Residue replacements in an antibody Fv modelled against a DUF1330 domain-containing protein

Target, a DUF1330 domain-containing protein from Pseudomonadota: MENLLQPTGDQVRAFRNRQSGEPIAMLNLLKFKSHATYEDGRDSSLSGREAYALYAKNFREIMEPEGVTILYSGDVRGLLIGHGDDLWDAVALIRYPNTQVMLDMLRNEAYQAAQHHRAAGLEGQLLVECGEGFGF

Starting Fv, numbered sequentially along each chain: VH: QVKLVESGGGVVQPGRSLRLSCEASGFTLMYFDMHWVRQAPGKGLEWVAVILVEEDKKYYADSVKGRFTISRDNSKNTVFMQMDSLRAEDTAVYYCHRMRDQKGKLYDYWGQGTLVTVSS VL: DIQMTQSPSTLSASVGDRVTITCRASQSIDDNLAWYQQKAGKAPKLLIYKASNLESGVPSRFSGSGSETDFTLTISSLQPDDVATYYCQQYDSSLLTFGQGTKVEIK

Modelled complex:
């Protein structure tokens, strides 16, 4: 599996086409840079995690009023089952009231204004779409 | 901070082609409608083309329809305009332009432009 | 297409004068009208959006009014820094259109 920073056009189209009006849960599997590297070339003493935290604060301020809920976030400690190199550093599970709320977030000007912090701090991620409800 | 930087302008003979690029930073381009606007020397602003968030929808001014093609590469955060069959009247500064009304506030951004000169 | 007719094409006035520029749309655009200022060699700068809302950082001597088809940009007291060309633009449609422009000069 390959950690990336942005979806492809095909992934966004598929995401839009799957929408049903029901809530979704988005599983973020996050890998941070050791040191933040900003696109504009600014000097920063922040770690990647610290830069990502600036983005995450902005995300909560903008999106919690829209009904978005952080269901869980926490550090990855290791594998109990399975094999793999380069584990993710953190996990965040975010509930959106529906797909359109997330699509609107992606075009929100205040959200986009903080994206440079995410890009500065994040080495890459998987972002996995889950439906609401009991899968078993 | 949103930034748009155009490139690819130059001097060409009529009937030739050029490809303009607009590199975006400070936002993720794939989530926004993007426009090209041109201005001939000493003339007013003329809208040329738009590529909407839905990549299948592109619209052109009548003056360029069939000759110009707008596109984007989201992996490069870049908008392009392929300009074929260039004419003298296509001589202009070409601006990349992002415009969006979000709940009554207009967010409006321009590049500094790239000059295209079509002459014999 | 929505046609925007702007007048006058050129305007000469003295420092301190009240300046009025008009813009007419070929069909109703509600209040989806922007005014731009453009100085030579530079990209246009947004002054007014939604017909009457002043963009941040724009001097209060600029104001806009109108709705539907008839719109006005007013400079209450012309300053030397206001020498520029001014454009109206409708954004009711994704096929944006501009007025022809008004060149403002100091006598």
């Amino acid at each position: 599996m390959e950690n990336l920073l942005q979806p492809t056009g095909d992934q966004v189209r598929a995401f839009r086409n799957r929408q049903s009006g029901e809530p979704i849960a988005m599983l973020n599997l996050l890998k941070f840079k050791s040191h933040a590297t900003y696109e504009d070339g600014r000097d920063s003493s922040l770690s990647g995690r610290e830069a990502y935290a600036l983005y995450a604060k902005n995300f909560r301020e903008i999106m919690e009023p829209e009904g978005v809920t952080i269901l869980y976030s926490g550090d990855v400690r290791g594998l109990l089952i399975g094999h793999g190199d380069d584990l993710w550093d953190a996990v965040a599970l975010i509930r959106y009231p529906n797909t359109q709320v997330m699509l609107d977030m992606l075009r929100n000007e205040a959200y986009q204004a903080a994206q440079h912090h995410r890009a500065a701090g994040l080495e890459g991620q998987l972002l996995v779409e889950c439906g609401e409800g009991f899968g078993f | 901070q949103v930034k748009l930087v155009e490139s690819g302008g130059g001097v060409v003979q009529p009937g030739r082609s050029l490809r303009l690029s607009c590199e975006a930073s400070g936002f993720t381009l794939m989530y926004f409608d993007m426009h090209w606007v041109r201005q001939a020397p000493g003339k007013g602003l003329e809208w040329v083309a738009v590529i909407l968030v839905e990549e299948d929808k592109k619209y052109y001014a009548d003056s360029v329809k069939g000759r110009f093609t707008i596109s984007r590469d989201n992996s490069k955060n870049t908008v392009f305009m392929q300009m074929d069959s260039l004419r003298a009247e296509d001589t202009a500064v070409y601006y990349c332009h992002r415009m969006r009304d979000q709940k009554g506030k207009l967010y409006d951004y321009w590049g500094q432009g790239t000059l295209v000169t079509v002459s014999s | 297409d929505i046609q925007m007719t702007q007048s006058p094409s050129t305007l000469s006035a003295s420092v301190g004068d009240r300046v009025t520029i008009t813009c007419r749309a070929s069909q109703s655009i509600d209040d989806n009208l922007a005014w731009y200022q453009q100085k030579a060699g530079k990209a246009p700068k947004l002054l007014i959006y939604k017909a009457s809302n002043l963009e941040s950082g724009v001097p209060s001597r600029f104001s806009g009014s109108g709705s539907e088809t008839d719109f006005t940009l007013t400079i209450s007291s012309l300053q030397p820094d206001d020498v520029a060309t001014y454009y109206c633009q409708q954004y009711d449609s994704s096929l944006l259109t501009f007025g022809q422009g008004t060149k403002v000069e100091i006598k």

All structures and binding changes described here are predictions of a computational model, not experimental observations.

Round 1. Heavy-chain F32Y+Y107R+Y109Q is predicted to bind far worse than the starting design, which remains the incumbent. In that design, heavy-chain Phe32 in CDR-H1 packs against target Arg107 and Gln112. In CDR-H3, Tyr107 rests on target Glu109 and Tyr109 only grazes it. The variant has no reliable modelled pose, so its contacts are unknown. Losing the aromatic rings beside target Glu109 may matter, but the replacements cannot be separated.

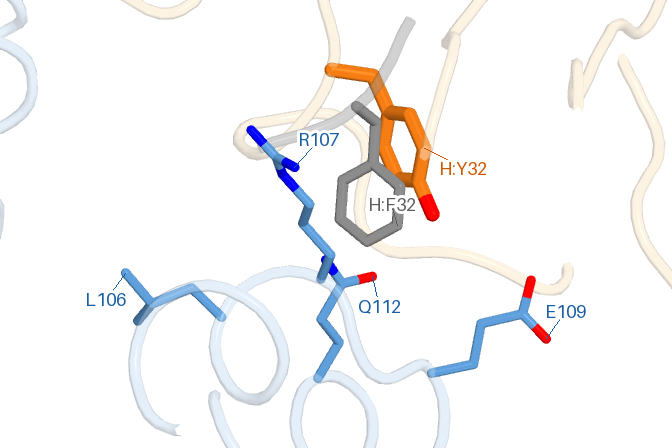
Heavy-chain F32Y near target Leu106, Arg107, Glu109 and Gln112, with the old side chain gray, the new one orange and target residues blue. Only one of the repeated predictions is pictured each time, with dashes for its possible hydrogen bonds; the discussion ignores those that don't recur across predictions.

Round 2. Following heavy-chain M30Y+Y107S, the Fv is expected to bind much more weakly than the incumbent. Heavy-chain Met30 in CDR-H1 lies against target Val12, a suitable pairing of nonpolar side chains. Tyrosine is bulkier and less flexible than methionine, while serine offers little of the surface that heavy-chain Tyr107 presents to target Glu109. Either change could disturb the fit, and the model finds no convincing placement.

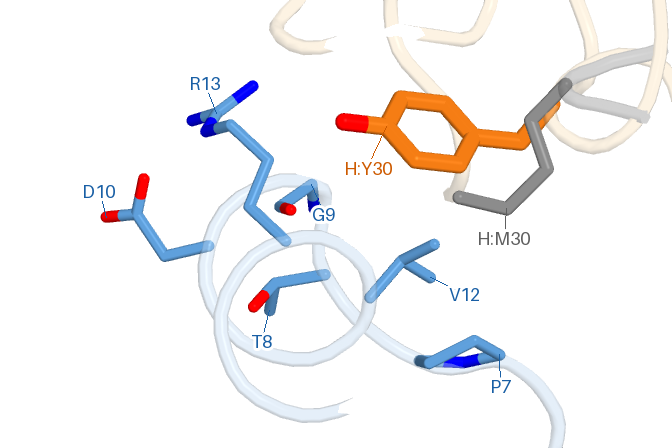
Heavy-chain M30Y near target Pro7, Gly9, Val12 and Arg13.

Round 3. Heavy-chain M30L+Y31K amounts to a large downgrade in predicted binding. In the incumbent, heavy-chain Tyr31 in CDR-H1 packs on target Leu106 and Arg107, with Met30 beside it on target Val12. Leucine keeps position 30 nonpolar, but lysine trades a ring for a positive charge near a target arginine. That is the likelier liability, although the variant's pose is too uncertain to confirm it.

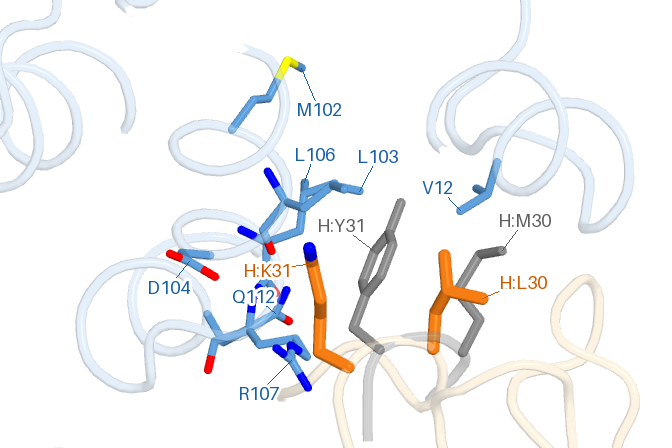
Heavy-chain M30L+Y31K laid onto the earlier design's pose, near target Val12, Leu106 and Arg107.

Round 4. For heavy-chain F32W+Y107V, the computed verdict is strongly detrimental. Tryptophan enlarges the ring that heavy-chain Phe32 sets against target Arg107 and Gln112, and valine shortens the side chain that meets target Glu109. Crowding at the first site and lost packing at the second are both plausible, but no dependable pose emerges.

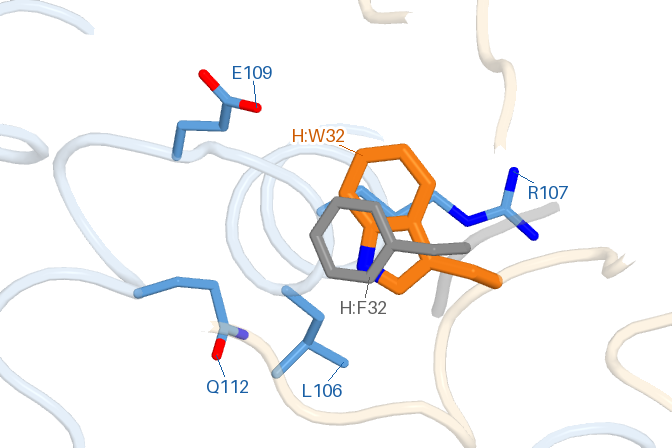
Heavy-chain F32W near target Leu106, Arg107, Glu109 and Gln112.

Round 5. Computationally, the Fv carrying heavy-chain Y31F + light-chain L95T compares favorably with the incumbent and takes its place. Heavy-chain Phe31 keeps the packing on target Leu106, adds target Val12, and meets target Arg107 through a backbone hydrogen bond where tyrosine packed against it. A nonpolar ring suits this valine and leucine patch. Light-chain position 95 in CDR-L3 makes no steady target contact as either leucine or threonine. The visible change is thus at heavy-chain position 31, though an indirect light-chain effect is not excluded. Both replacements carry forward.

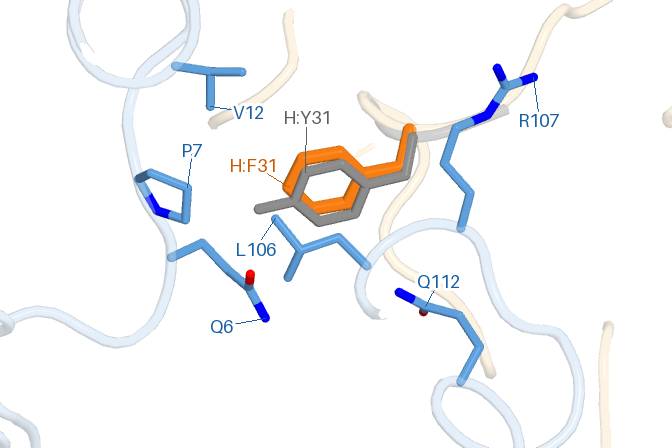
Heavy-chain Y31F near target Val12, Leu106 and Arg107.

Round 6. The predicted call on heavy-chain F31V+Y107F is far worse than the incumbent. Heavy-chain Val31 packs on target Leu106 and Arg107 but loses target Val12 and the backbone hydrogen bond, and heavy-chain Thr28 stops packing on target Gln6. Heavy-chain Phe107 still rests on target Glu109. The contacts suggest that valine is too short to stand in for the ring, although the missing hydroxyl at heavy-chain position 107 may also contribute.

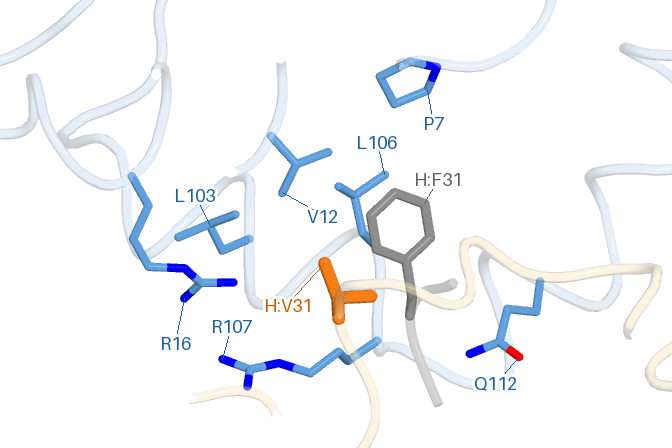
Heavy-chain F31V near target Val12, Leu106 and Arg107.

Round 7. With heavy-chain F31Y+E54W+Q102F, the Fv is predicted to bind more strongly, and it becomes the incumbent. Heavy-chain Glu54 in CDR-H2 has no steady target contact, whereas Trp54 packs on target Val12, Arg16, Leu103 and Arg107. A broad indole ring suits a surface of aliphatic side chains and arginines, which can lie along its face. Neighboring heavy-chain Glu55 gains a salt bridge to target Arg16.

The restored heavy-chain Tyr31 keeps target Leu106 and the backbone bond to Arg107 but gives up Val12, and heavy-chain Thr28 loses its packing on target Gln6. In CDR-H3, Phe102 retains the glutamine's packing on target Asn108 but drops its packing and backbone hydrogen bond with target Glu109. Tryptophan is the most plausible source of the gain, though it is not tested alone. All three replacements are kept.

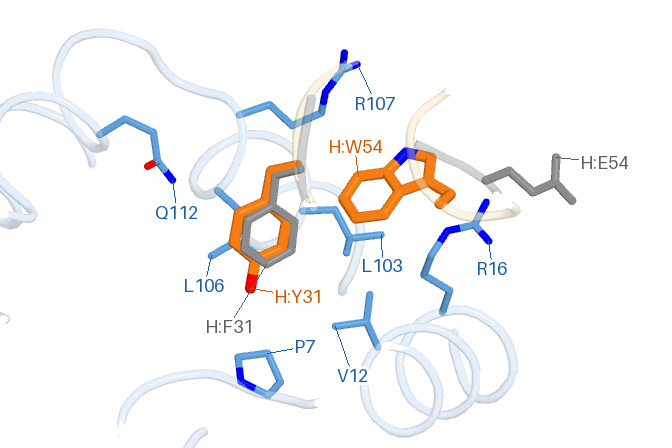
Heavy-chain F31Y+E54W near target Val12, Arg16, Leu103, Leu106 and Arg107.

Round 8. Heavy-chain Y31Q+V53I+F102I is a steep downgrade in modelled binding. It removes the heavy-chain rings that meet target Leu106 and Asn108, and enlarges Val53, a CDR-H2 residue that packs on target Arg107. The model cannot place this variant with confidence. Loss of aromatic packing is a reasonable explanation, but no single replacement can be blamed.

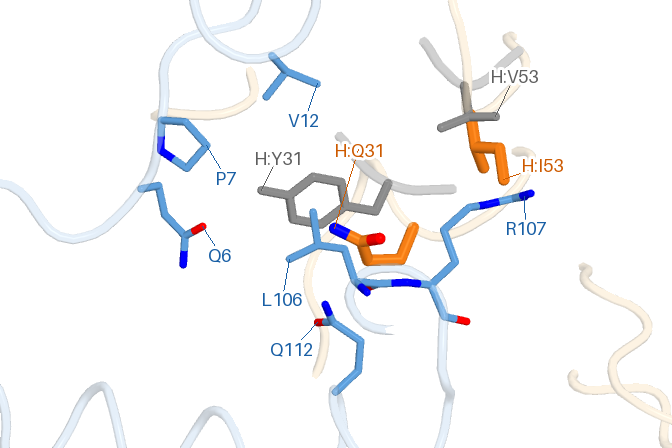
Heavy-chain Y31Q+V53I laid onto the earlier design's pose, near target Val12, Leu106 and Arg107.

Round 9. The model judges heavy-chain F27T+Y107N highly detrimental, despite new polar contacts. In CDR-H1, Thr27 hydrogen bonds to target Gln112, which Phe27 only brushes in the incumbent. Heavy-chain Asn107 keeps the packing on target Glu109 and adds a backbone hydrogen bond to it. Heavy-chain Thr28 and Tyr31 pick up target Gln6, and Tyr31 also reaches target Pro7. However, heavy-chain Val53 leaves target Arg107, and heavy-chain Arg100 loses its bond to that residue's backbone. The contacts alone do not account for so large a drop. The replaced rings may help to hold their loops in shape.

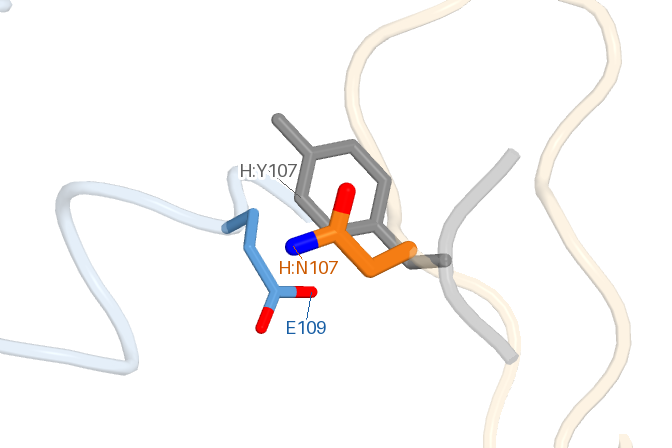
Heavy-chain Y107N beside target Glu109.

Round 10. In the model, the Fv carrying heavy-chain V53A+R100F compares very unfavorably with the incumbent. Heavy-chain Arg100 in CDR-H3 packs on target Arg107 and hydrogen bonds to its backbone, at the price of bringing like charges together. Phenylalanine removes the repulsion and keeps the packing, but its side chain cannot form the bond. Heavy-chain Ala53 hardly reaches the same target arginine. Gains elsewhere do not compensate: heavy-chain Phe27 packs on target Gln112, heavy-chain Lys103 pairs with target Glu66, and heavy-chain Tyr109 bonds to target Glu109. A looser hold on target Arg107 may explain the result.

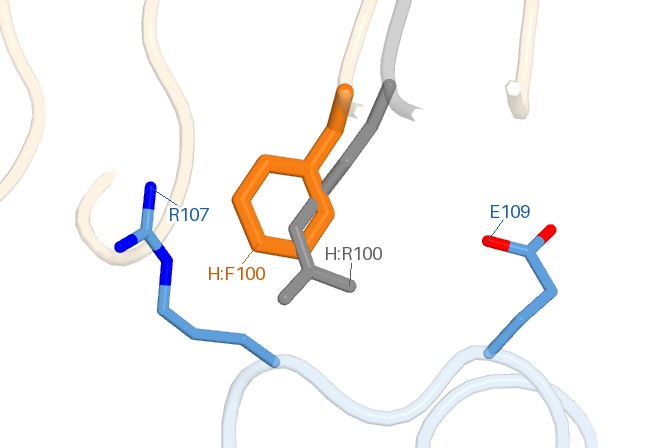
Heavy-chain R100F beside target Arg107 and Glu109.

Round 11. Heavy-chain G26K+Y107E draws a prediction of far worse binding. Gly26 in CDR-H1 makes only glancing contact with target Gln112, whereas Lys26 forms a salt bridge with target Asp40 but also approaches the positive target Arg42. Heavy-chain Glu107 packs on target Glu109 and makes a backbone hydrogen bond with it, yet puts two acids close together. The surroundings shift much as in round 9: heavy-chain Tyr31 gains target Gln6 and Pro7, while target Arg107 loses heavy-chain Val53 and the bond from Arg100. Heavy-chain Asp101 gains a salt bridge to that arginine. Repulsion may add to a more general cost of losing heavy-chain Tyr107.

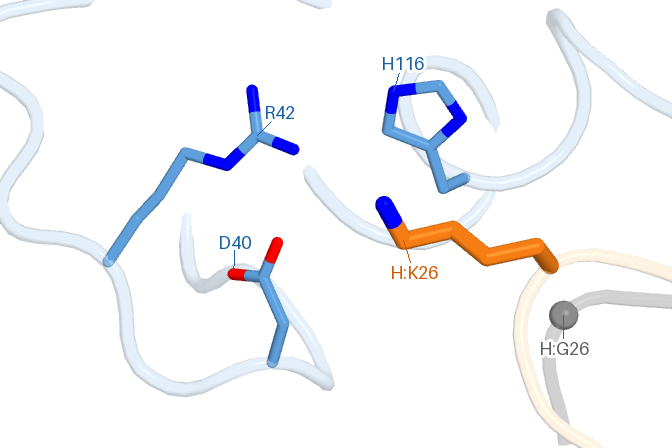
Heavy-chain G26K near target Asp40, Arg42 and His116.

Round 12. After heavy-chain L52E+R100N, the Fv is expected to bind more strongly, and both replacements pass into a new incumbent. Heavy-chain Asn100 preserves the hydrogen bond to the backbone of target Arg107 and adds one to target Glu109. It gives up the arginine's packing but also sheds the like-charge clash. Position 52 in CDR-H2 has no steady target contact before or after. Heavy-chain Thr28 and Tyr31 engage target Gln6, and Phe102 gains target Asp104, while heavy-chain Val53 leaves target Arg107. Comparison with round 10 suggests that position 100 benefits from a neutral side chain that still donates hydrogen bonds, although Glu52 could contribute indirectly.

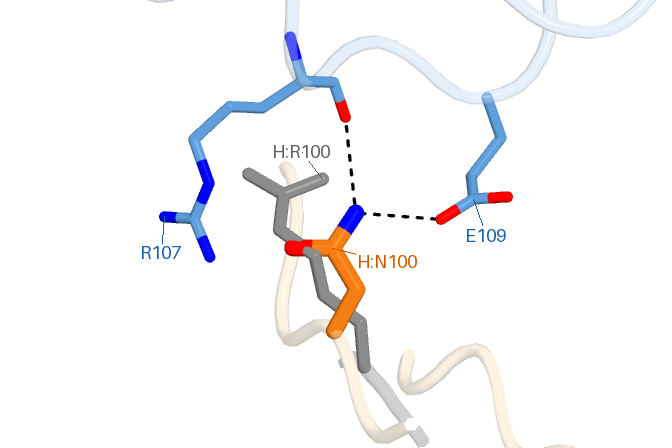
Heavy-chain R100N beside target Arg107 and Glu109.

Round 13. Heavy-chain W54Q+N100R is a major downgrade in predicted binding. The incumbent's heavy-chain Trp54 packs on target Val12, Arg16, Leu103 and Arg107 and makes a backbone hydrogen bond with target Arg13. Gln54 holds none of these contacts. Heavy-chain Arg100 keeps the backbone bond and forms a salt bridge with target Glu109, but again puts positive charge against target Arg107. Heavy-chain Phe102 gains target Glu109, while heavy-chain Met30, Tyr31 and Glu55 lose contacts with target Pro7, Gln6 and Arg13, respectively. The result is consistent with the readings of rounds 7 and 12, without dividing the loss between the replacements.

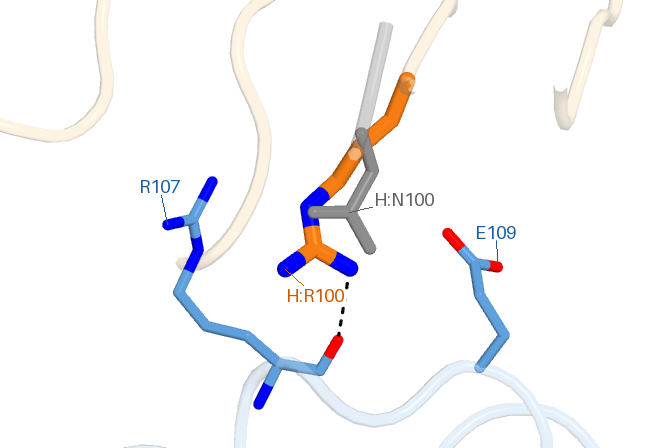
Heavy-chain N100R beside target Arg107 and Glu109.

Round 14. The computed verdict on heavy-chain Y31V+F32Y is severely detrimental. In the incumbent, heavy-chain Tyr31 hydrogen bonds to target Gln6, packs on Pro7 and Leu106, and makes a backbone bond with Arg107. Valine retains only target Leu106. Heavy-chain Tyr32 keeps the phenylalanine's packing and adds a hydrogen bond to the backbone of target Arg107, a residue with which heavy-chain Asp101 also gains a backbone bond. Meanwhile heavy-chain Thr28, Trp54 and Glu55 lose packing on target Gln6, Arg107 and Arg13, respectively. The ring at position 31 appears to support its neighbors as well as making its own contacts.

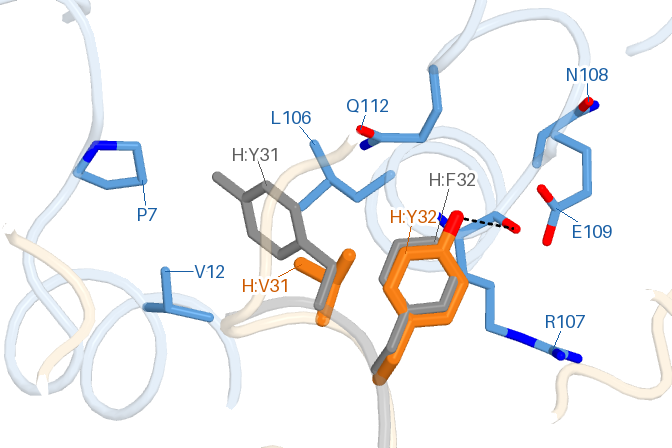
Heavy-chain Y31V+F32Y near target Pro7, Leu106, Arg107 and Gln112.

Round 15. Computationally, heavy-chain Y31V+F102Y+Y107F falls far behind the incumbent. Heavy-chain Val31 again touches only target Leu106. Heavy-chain Tyr102 keeps the packing on target Arg107 and Asn108 and hydrogen bonds to the latter, but loses target Asp104. Heavy-chain Phe107 stays on target Glu109. As in round 14, heavy-chain Thr28 loses packing on target Gln6 and Trp54 on target Arg107, though here Trp54 gains target Leu106. These recurring losses point toward their shared replacement, Y31V.

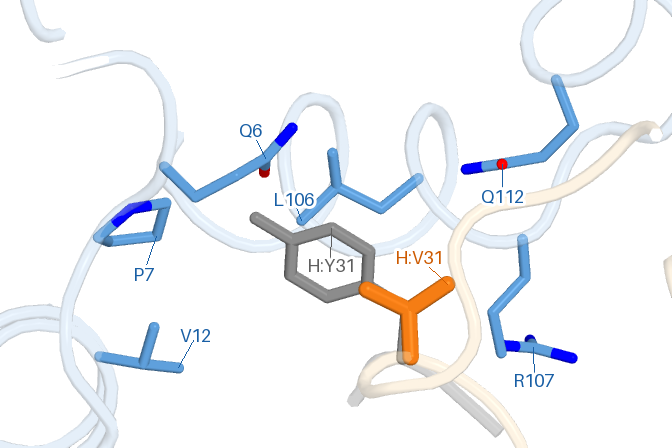
Heavy-chain Y31V near target Gln6, Pro7, Leu106 and Arg107.

Round 16. For heavy-chain Y31S+N100L, the prediction is far worse binding. Serine is probably too small to span target Gln6, Pro7 and Leu106 as heavy-chain Tyr31 does. Leucine cannot make the side-chain hydrogen bonds that link heavy-chain Asn100 to target Arg107 and Glu109. No trustworthy pose is obtained, so these explanations rest on the incumbent's structure.

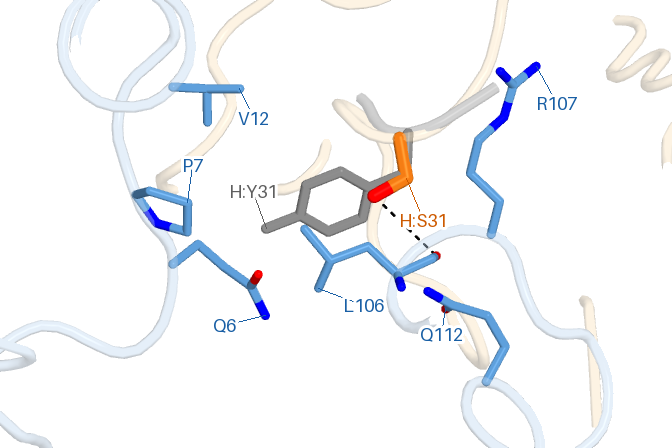
Heavy-chain Y31S near target Gln6, Pro7, Leu106 and Arg107.

The best design overall is the incumbent from round 12. It has a confidently modelled interface and is predicted to bind far better than the start, from which it differs by heavy-chain L52E+E54W+R100N+Q102F and light-chain L95T.

Final Fv: VH: QVKLVESGGGVVQPGRSLRLSCEASGFTLMYFDMHWVRQAPGKGLEWVAVIEVWEDKKYYADSVKGRFTISRDNSKNTVFMQMDSLRAEDTAVYYCHRMNDFKGKLYDYWGQGTLVTVSS VL: DIQMTQSPSTLSASVGDRVTITCRASQSIDDNLAWYQQKAGKAPKLLIYKASNLESGVPSRFSGSGSETDFTLTISSLQPDDVATYYCQQYDSSTLTFGQGTKVEIK

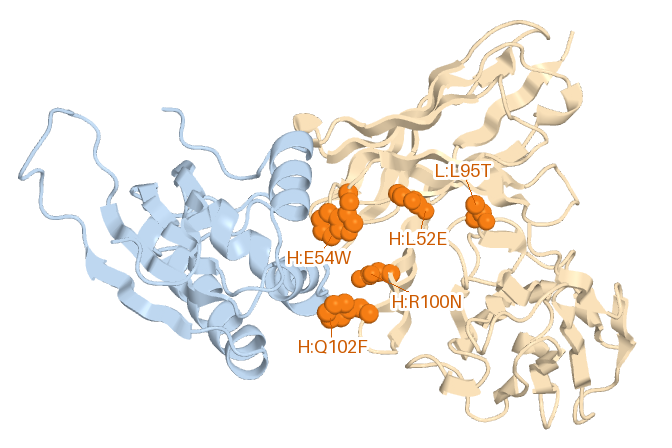
The whole final complex, with the target pale blue, the binder pale orange and side chains that differ from the start shown as orange spheres.

The predictions favor a heavy-chain interface that surrounds target Arg107 with aromatic rings and neutral hydrogen bonding. They favor tyrosine or phenylalanine at heavy-chain position 31 against target Leu106, and tryptophan at 54 across target Val12, Arg16, Leu103 and Arg107. Asparagine suits heavy-chain position 100, where it links the backbone of target Arg107 to Glu109. The preferred design also places heavy-chain Phe32 and Phe102 against that arginine, Met30 on target Pro7 and Val12, and Thr28 between target Gln6 and Gln112. Its salt bridges join heavy-chain Glu55, Arg98 and Lys103 to target Arg16, Glu109 and Glu66, respectively.

The predictions disfavor nonaromatic residues at heavy-chain position 31, loss of the ring at 54, and nonpolar residues at 100, where arginine also appears less suitable than asparagine. They favor keeping heavy-chain Tyr107 on target Glu109, since every variant that replaces it fares much worse, even with phenylalanine. Added hydrogen bonds or salt bridges do not rescue the variants that give up these features. Because every round combines replacements, each preference is an inference from recurring patterns.